Q: What surface of its target, a Macro domain-containing protein, does this 83-residue minibinder cover?

Target sequence: MKIEYVKGDATAPTGDGQKIIVHVCNDLGKWGKGFVLAISRRWKTPEKAYRAAYAGASQALALGDVQFVAVDGSITVANMIGQHGIRRQNSKTAPPIRYPAIRQGLQTIADYALAHQASIHMPRIGCGLAGGKWEEIEALINETLLATGVSVVVYDY

Starting binder: SLDESLFIRVGPGIGVFIEEEHGDVDPKLYKSMLEWAYEKIKKRLEESKDLSEEEREQLERALKIIEEFLKKVEEEMKKEEKQ

Computed backbone of the complex, before any changes:
């Protein structure tokens, strides 16, 4: 089983059945740049759910957590907390990406997808301002999602 | 309609968000999401040997909250069947 790479918009996933849109969120409660804006243009609920976790009324999301948010009858957005902070400074500090957190989140997503017979749809997660390398993310996808038989489509816009 | 938002942090790795009624999401999907979370928590309580008392209490509280929300979702499903 292999990742299917296509040209397209990950917020408009194709195919029949239940579909999960996977993306990486920070652990600061910030929702203002990158793919999250594309999500919010289609549905307000994923941003609302994410911000609610940081509003003090409930327990904040931590690295490795995944928040599942249904947005219609066949599409669910998975807010996966996979980065510490929101931007790389011009410094010697580590980039925001946290590969162990992404591994944990993808394992949770795999389990959810199997239970719902869902396919996974995503952009090239973790590679922008989070500072991740796609080869590392691809390896994690293989170890978690593909290893359990969950199909994965990656969208290049 | 469902009349509150719910976020459950079920220990490391799992959160579920249920929102007040929206026209585009089938309550059956919400029910399935909650049942999945319930089973994951039950398995952790049964199989994990290293849970702290605090972690165990958090998971037990999450089960109770999920049970309460499942009742609300099931009531909403019955109302929709009458319409």
């Amino acid at each position: 089983m292999k990742i299917e790479y296509v040209k397209g918009d990950a917020t408009a996933p194709t195919g029949d059945g239940q579909k999960i849109i996977v993306h990486v969120c920070n652990d600061l409660g910030k929702w203002g740049k990158g793919f999250v804006l594309a999500i919010s243009r289609r549905w307000k609920t994923p941003e609302k759910a994410y911000r609610a976790a940081y509003a003090g009324a409930s327990q904040a999301l931590a690295l490795g957590d995944v928040q599942f948010v249904a947005v219609d009858g066949s599409i669910t957005v998975a807010n996966m907390i996979g980065q510490h902070g929101i931007r790389r400074q011009n410094s010697k500090t580590a980039p925001p990406i946290r590969y162990p957190a992404i591994r944990q989140g993808l394992q949770t997503i795999a389990d959810y997808a199997l239970a719902h017979q869902a396919s996974i749809h995503m952009p090239r997660i973790g590679c922008g301002l989070a500072g991740g390398k796609w080869e590392e993310i691809e390896a994690l996808i293989n170890e978690t999602l593909l290893a359990t038989g969950v199909s994965v489509v990656v969208y290049d816009y | 309609s469902l009349d509150e938002s719910l976020f459950i942090r079920v220990g490391p790795g799992i959160g579920v968000f249920i929102e007040e009624e929206h026209g585009d999401v089938d309550p059956k999907l919400y029910k399935s999401m909650l049942e999945w979370a319930y089973e994951k928590i039950k398995k952790r309580l049964e199989e994990s040997k290293d849970l702290s008392e605090e972690e165990r209490e958090q998971l037990e509280r999450a089960l109770k909250i999920i049970e309460e929300f499942l009742k609300k979702v099931e009531e909403e499903m019955k109302k929709e069947e009458k319409q």

A: It covers an exposed strand and the helices on either side. The binder's second strand pairs with target V66 and F68 through backbone hydrogen bonds. On one side, binder F17 and E19 meet the target helix carrying T45 and K48, while binder R9 forms a salt bridge with target D65. On the other, binder M33 and W36 lie against target F68 and Y112. Binder V25, in a loop, covers target A70, V71 and D72.

The structures are computed, not measured, and so is each effect, which comes from comparing predicted interfaces. Each design mutates the parent, meaning the best binder so far.

Q: What does V25E do?

A: Computed binding goes down sharply. Valine fits against target A70, V71 and D72, whereas glutamate keeps only A70. A likely explanation is that a charged group suits this largely nonpolar spot poorly, especially beside the acidic D72.

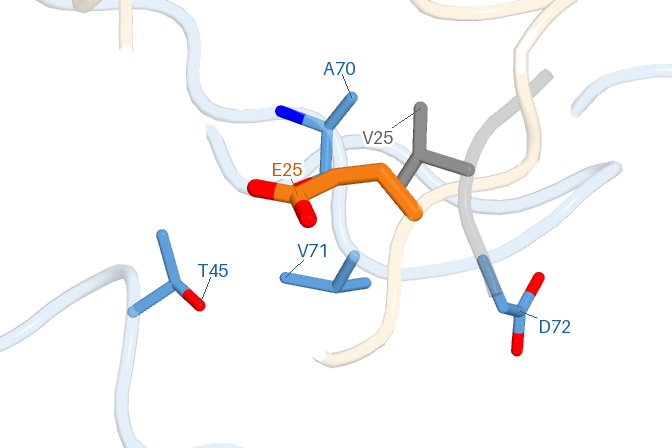
V25E near target T45, A70, V71 and D72, with the old side chain gray, the new one orange and target residues blue. Each close-up shows one of several predicted models, with close polar atoms joined by dashes; some don't hold up in repeat predictions, and the text doesn't count them.

Q: And R9I?

A: It is predicted to be neutral. Arginine, on the binder's first strand, rests on target Q59 and pairs with D65, while isoleucine only grazes them. Binder F7 gains contact with target A53, which may offset the loss. The salt bridge appears dispensable in this design.

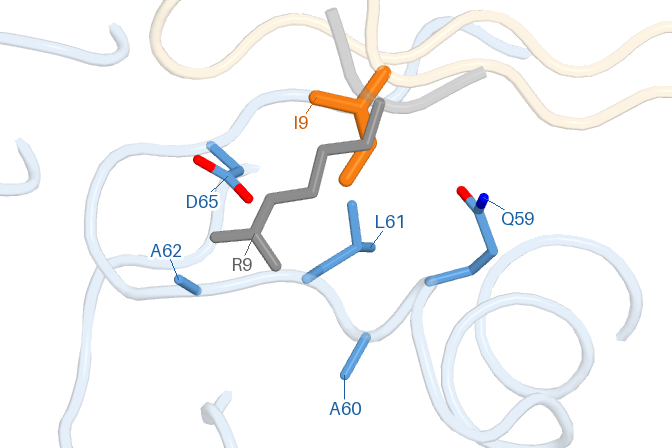
R9I beside target Q59, A60, L61 and D65.

Q: How does L29V fare?

A: Computed binding is about the same. In the binder's first helix, leucine touches target A70, and the shorter valine touches G73 instead. One small contact seems to substitute for another.

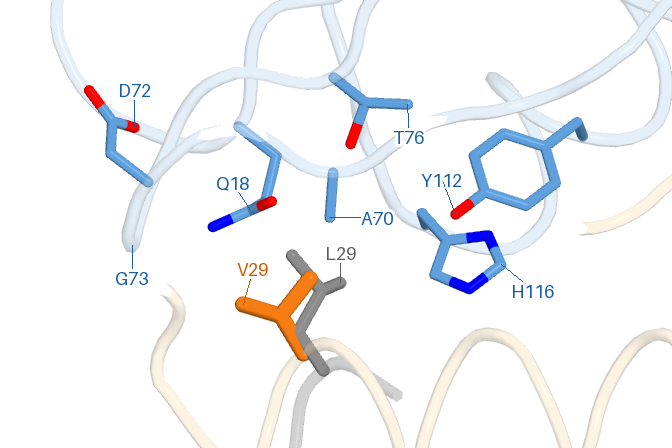
L29V with target Q18, A70 and G73 among its neighbours.

Q: What about S32D, further along that helix?

A: The mutation is predicted to be neutral. Serine hydrogen-bonds to target H116, which aspartate hardly reaches. With other contacts both appearing and disappearing, that bond does not look essential.

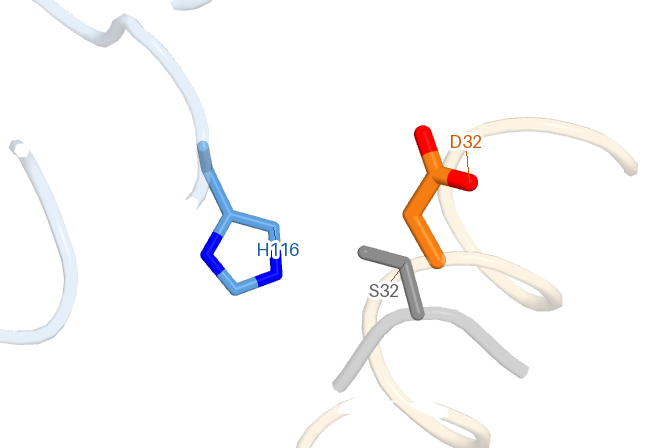
S32D next to target H116.

Q: What happens with M33I?

A: It is predicted to weaken binding. From the same helix, methionine spans target F68, A70 and Y112, but isoleucine keeps only Y112. Binder D24 also loses its backbone bond with target G73. A long, flexible side chain probably reaches across this hydrophobic patch better than a short, branched one.

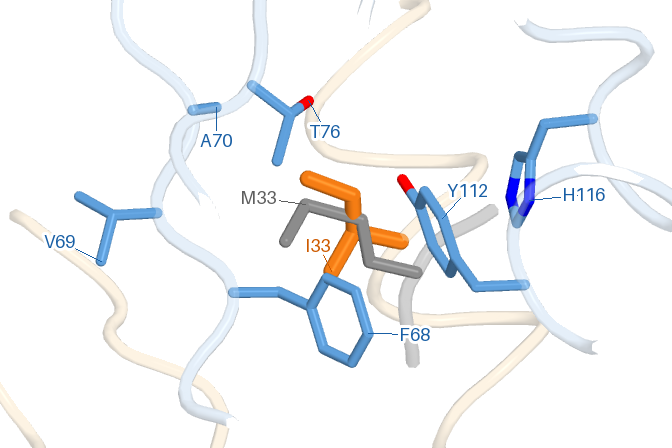
M33I facing target F68, A70 and Y112.

Q: And I14L+E19I, both on the second strand?

A: Together they leave computed binding roughly unchanged. Leucine largely loses isoleucine's contact with target T108. At binder position 19, the contacts with target T45 and K48 go, salt bridge included, and isoleucine merely brushes F68. Some backbone bonds to target V66 and F68 also disappear. The contacts do not explain why this costs so little.

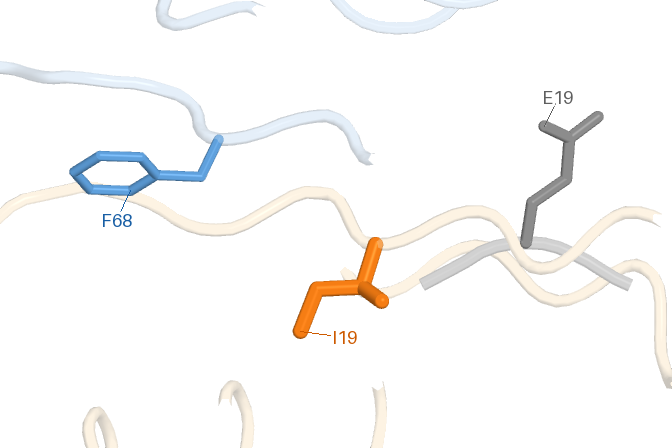
E19I near target F68, with the old binder laid onto the new pose.

Q: What does I14V do?

A: It is predicted to be neutral. Valine still sits against target T108 and, like isoleucine, has the branched shape that favors strands. The missing methyl group seems to matter little.

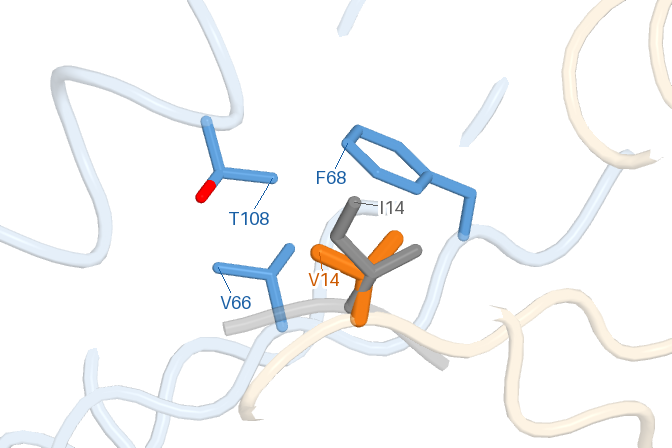
I14V near target V66, F68 and T108.

Q: How about G15Q+L29H?

A: The design is level with the parent by the score. Glutamine preserves glycine's backbone pairing, lies against target L61 and Q67, and hydrogen-bonds to S58, Q67 and the Q59 backbone. Histidine keeps target A70, adds G73 and I75, and bonds to Q18, T76 and the backbone of D72 and G73. Burying polar groups means stripping away water, which may cancel what the new bonds offer.

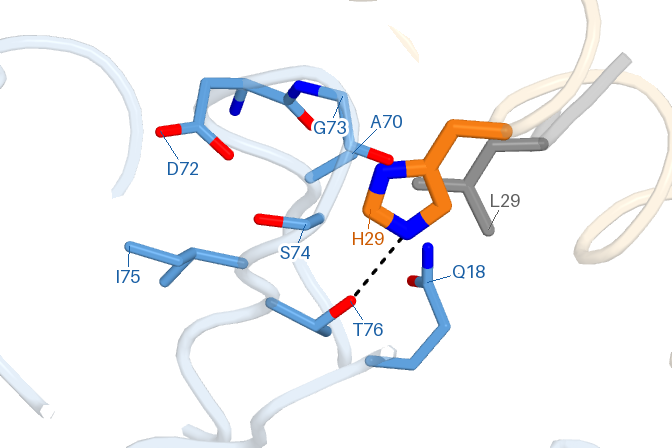
L29H among target Q18, A70, D72, G73, I75 and T76.

Q: What comes of R9N+E19Q?

A: Computed binding hardly moves. Asparagine gives up the salt bridge with target D65 but hydrogen-bonds to Q59. Glutamine loses the salt bridge with target K48 and only skims it and T45. Binder D26 gains a backbone bond with target G73, which may compensate.

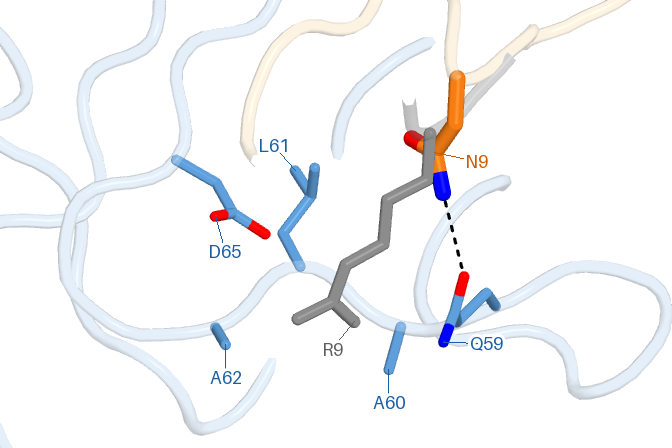
R9N beside target Q59, A60, L61 and D65.

Q: And G13A+E19D?

A: The pair is predicted to be neutral. In the loop before the binder's second strand, alanine retains the backbone bond with target V66 but drops the one to D65. Aspartate keeps the salt bridge with target K48, though it no longer nestles against T45 and K48. The main polar links survive, which may be enough.

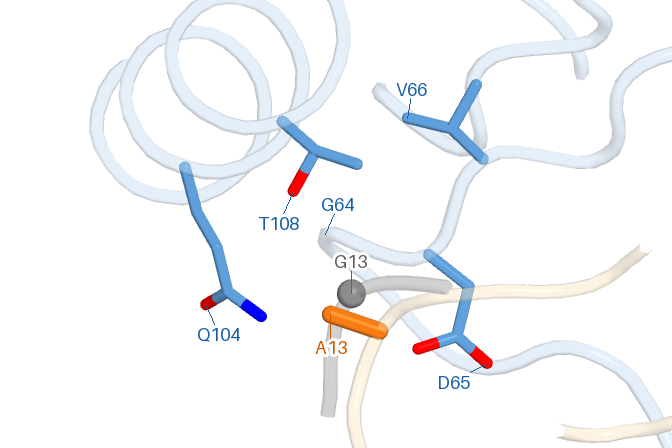
G13A near target G64, D65 and V66.

Q: What does L29I do?

A: Computed binding stays about level. Leucine's contact with target A70 gives way to glancing contacts with Q18, A70 and G73. In this parent, the position seems to contribute little.

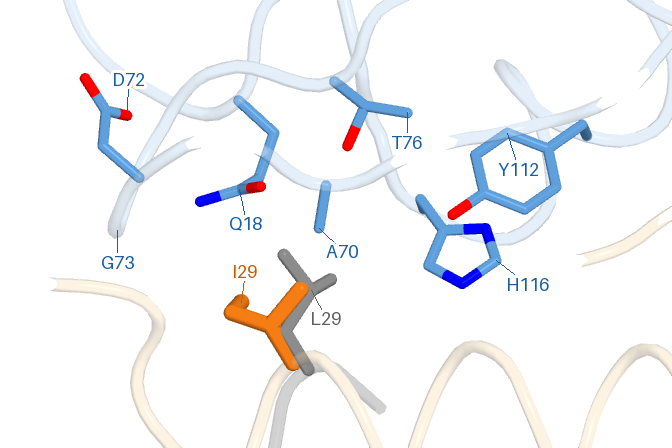
L29I with target Q18, A70 and G73 nearby.

Q: How does V25I fare?

A: It is predicted to be neutral, so the starting binder is still the parent. Isoleucine covers target A70, V71 and D72 as valine does, although binder L29 loses A70. Set beside V25E, this suggests that nonpolar character matters more here than exact size.

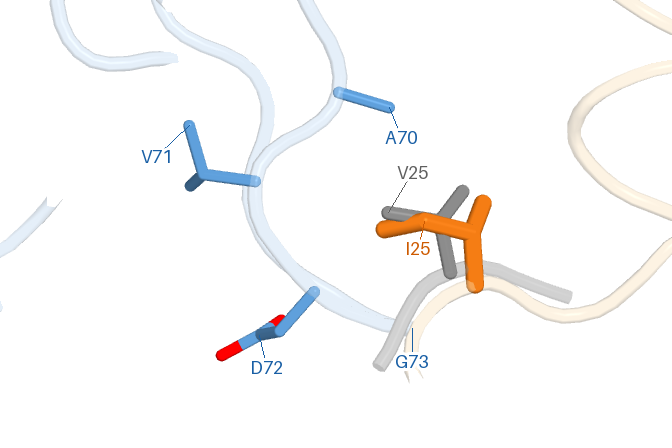
V25I against target A70, V71 and D72.

Q: What about E21D?

A: It is predicted to strengthen binding, and the design becomes the parent. Neither residue, in the loop after the binder's second strand, makes lasting contact with the target. Elsewhere, binder F7 gains target A53 and binder F17 gains K48, while binder E19 loses T45. Similar shifts occur in neutral designs, so the contacts leave the gain unexplained. An effect on the loop's shape is possible.

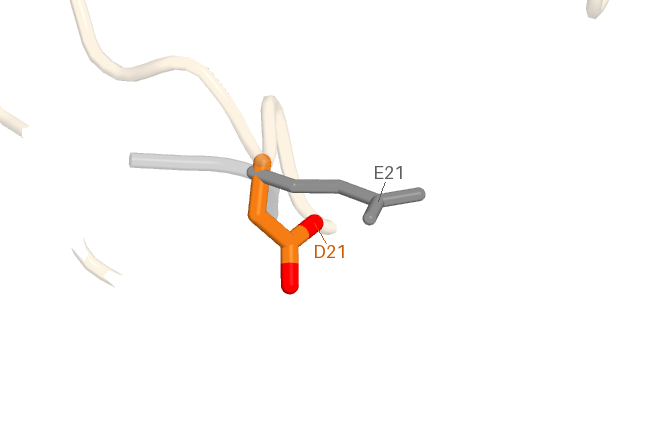
E21D, with no target residue close enough to be drawn.

Q: And D24N, in the same loop?

A: This design is predicted to bind more tightly, and the new parent carries E21D+D24N. Both residues make the same backbone bond with target G73. Removing a negative charge near target D72 may ease repulsion, though that is an inference. The gain comes despite binder S32 losing its bond to target H116 and binder K40 its salt bridge with target D111.

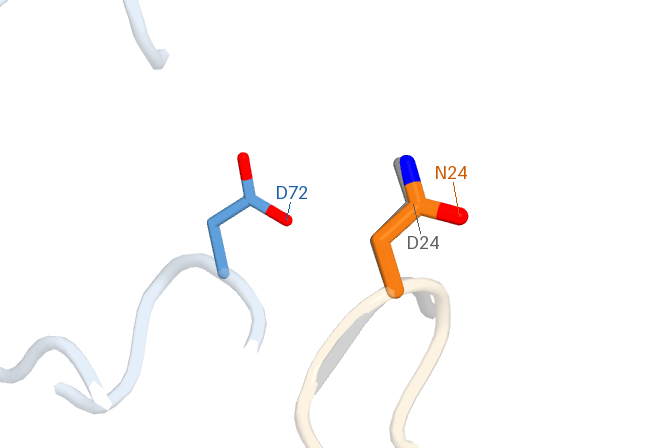
D24N near target D72.

Q: What does G15Q do by itself on this parent?

A: It is predicted to be neutral. The backbone pairing with target V66 and F68 holds, and the new side chain lies along L61 and Q67, bonding to Q67 and the Q59 backbone. Binder F7 meanwhile trades target Q67 for A52, so glutamine may partly be taking over a contact that already exists.

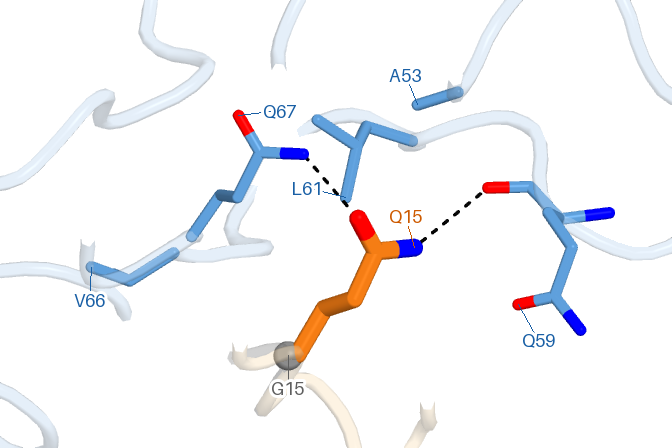
G15Q beside target Q59, L61, V66 and Q67.

Q: How about R9A?

A: It is predicted to be deleterious. In this parent, arginine rests on target Q59, bonds to the A60 backbone and pairs with D65. Alanine scarcely reaches Q59. Since isoleucine and asparagine are tolerated in earlier designs, charge alone is an unlikely explanation. Alanine may be too small, or this parent may depend more on the arginine.

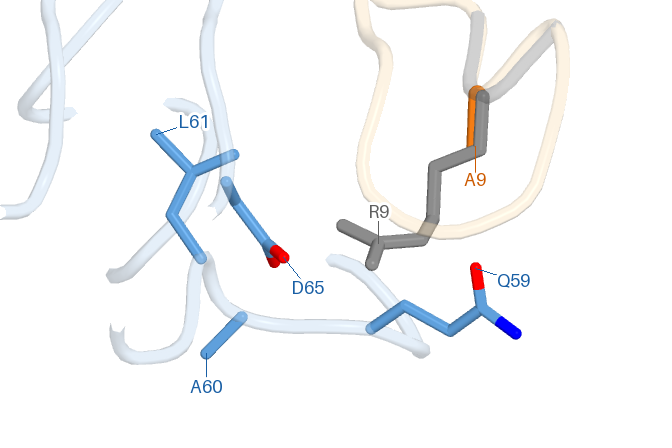
R9A near target Q59, A60, L61 and D65.

Q: What does L29I do on the current parent?

A: Computed binding goes down. Leucine now touches target A70 and S74, while isoleucine touches Q18 and S74 and loses A70. The same mutation is neutral in the starting binder, so leucine's fit may matter more once the nearby loop has changed.

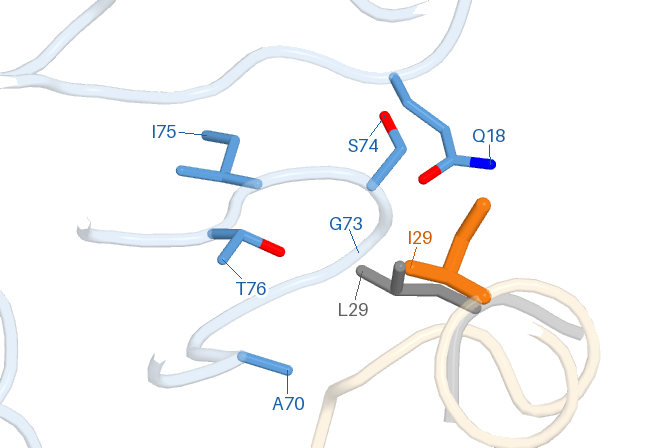
L29I near target Q18, A70, G73 and S74.

Q: And F7I+G15E?

A: The design is superior by the score and becomes the parent. On the first strand, phenylalanine contacts target A53, Q59, L61 and Q67, whereas isoleucine settles against A52, A53, A57 and S58. Glutamate keeps glycine's backbone pairing, takes over target L61 and Q67, and hydrogen-bonds to S58 and Q67. The smaller residue plausibly makes room for the longer one, but neither mutation appears alone, so the credit belongs to the pair.

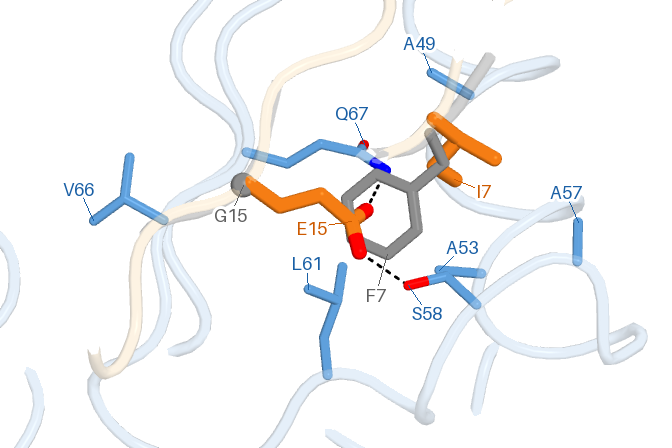
F7I and G15E among target A53, A57, S58, L61 and Q67.

Q: Which design is best overall?

A: The one carrying F7I+G15E+E21D+D24N, which is predicted to bind far more tightly than the starting binder.

Its sequence: SLDESLIIRVGPGIEVFIEEDHGNVDPKLYKSMLEWAYEKIKKRLEESKDLSEEEREQLERALKIIEEFLKKVEEEMKKEEKQ

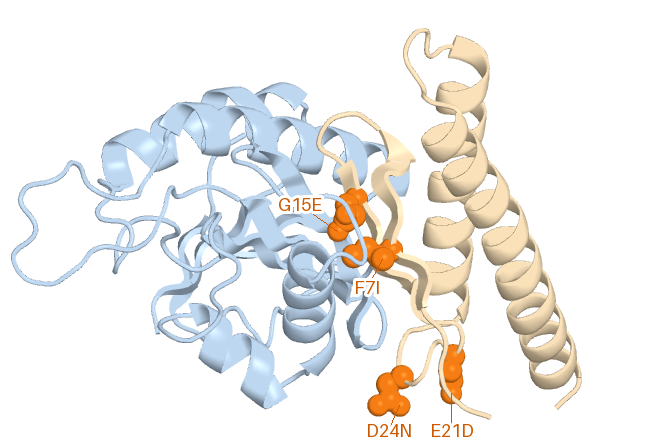
The whole final complex, with the target pale blue, the binder pale orange and the side chains that differ from the start as orange spheres.

Q: So what does this target want from a binder?

A: The predictions favor a strand paired with target V66 and F68, flanked by nonpolar side chains. Binder position 25 suits valine or isoleucine over target A70 and V71, and position 33 suits methionine reaching F68 and A70. Binder F17, against target T45, K48, A49 and V69, and binder W36, against target Y112 and H116, also make up the modelled interface, although neither is varied.

Near target S58 and Q67, the favored combination is isoleucine at binder position 7 with glutamate at 15. The binder's loop does better with aspartate at 21 and uncharged asparagine at 24, and with that loop in place, arginine at 9 and leucine at 29 are worth keeping. Binder positions 14, 19 and 32 look more forgiving.

The predictions argue against glutamate at binder position 25, isoleucine at 33 and, with the revised loop, alanine at 9 or isoleucine at 29. They also caution against adding hydrogen bonds for their own sake, since extra polar contacts can leave computed binding unchanged.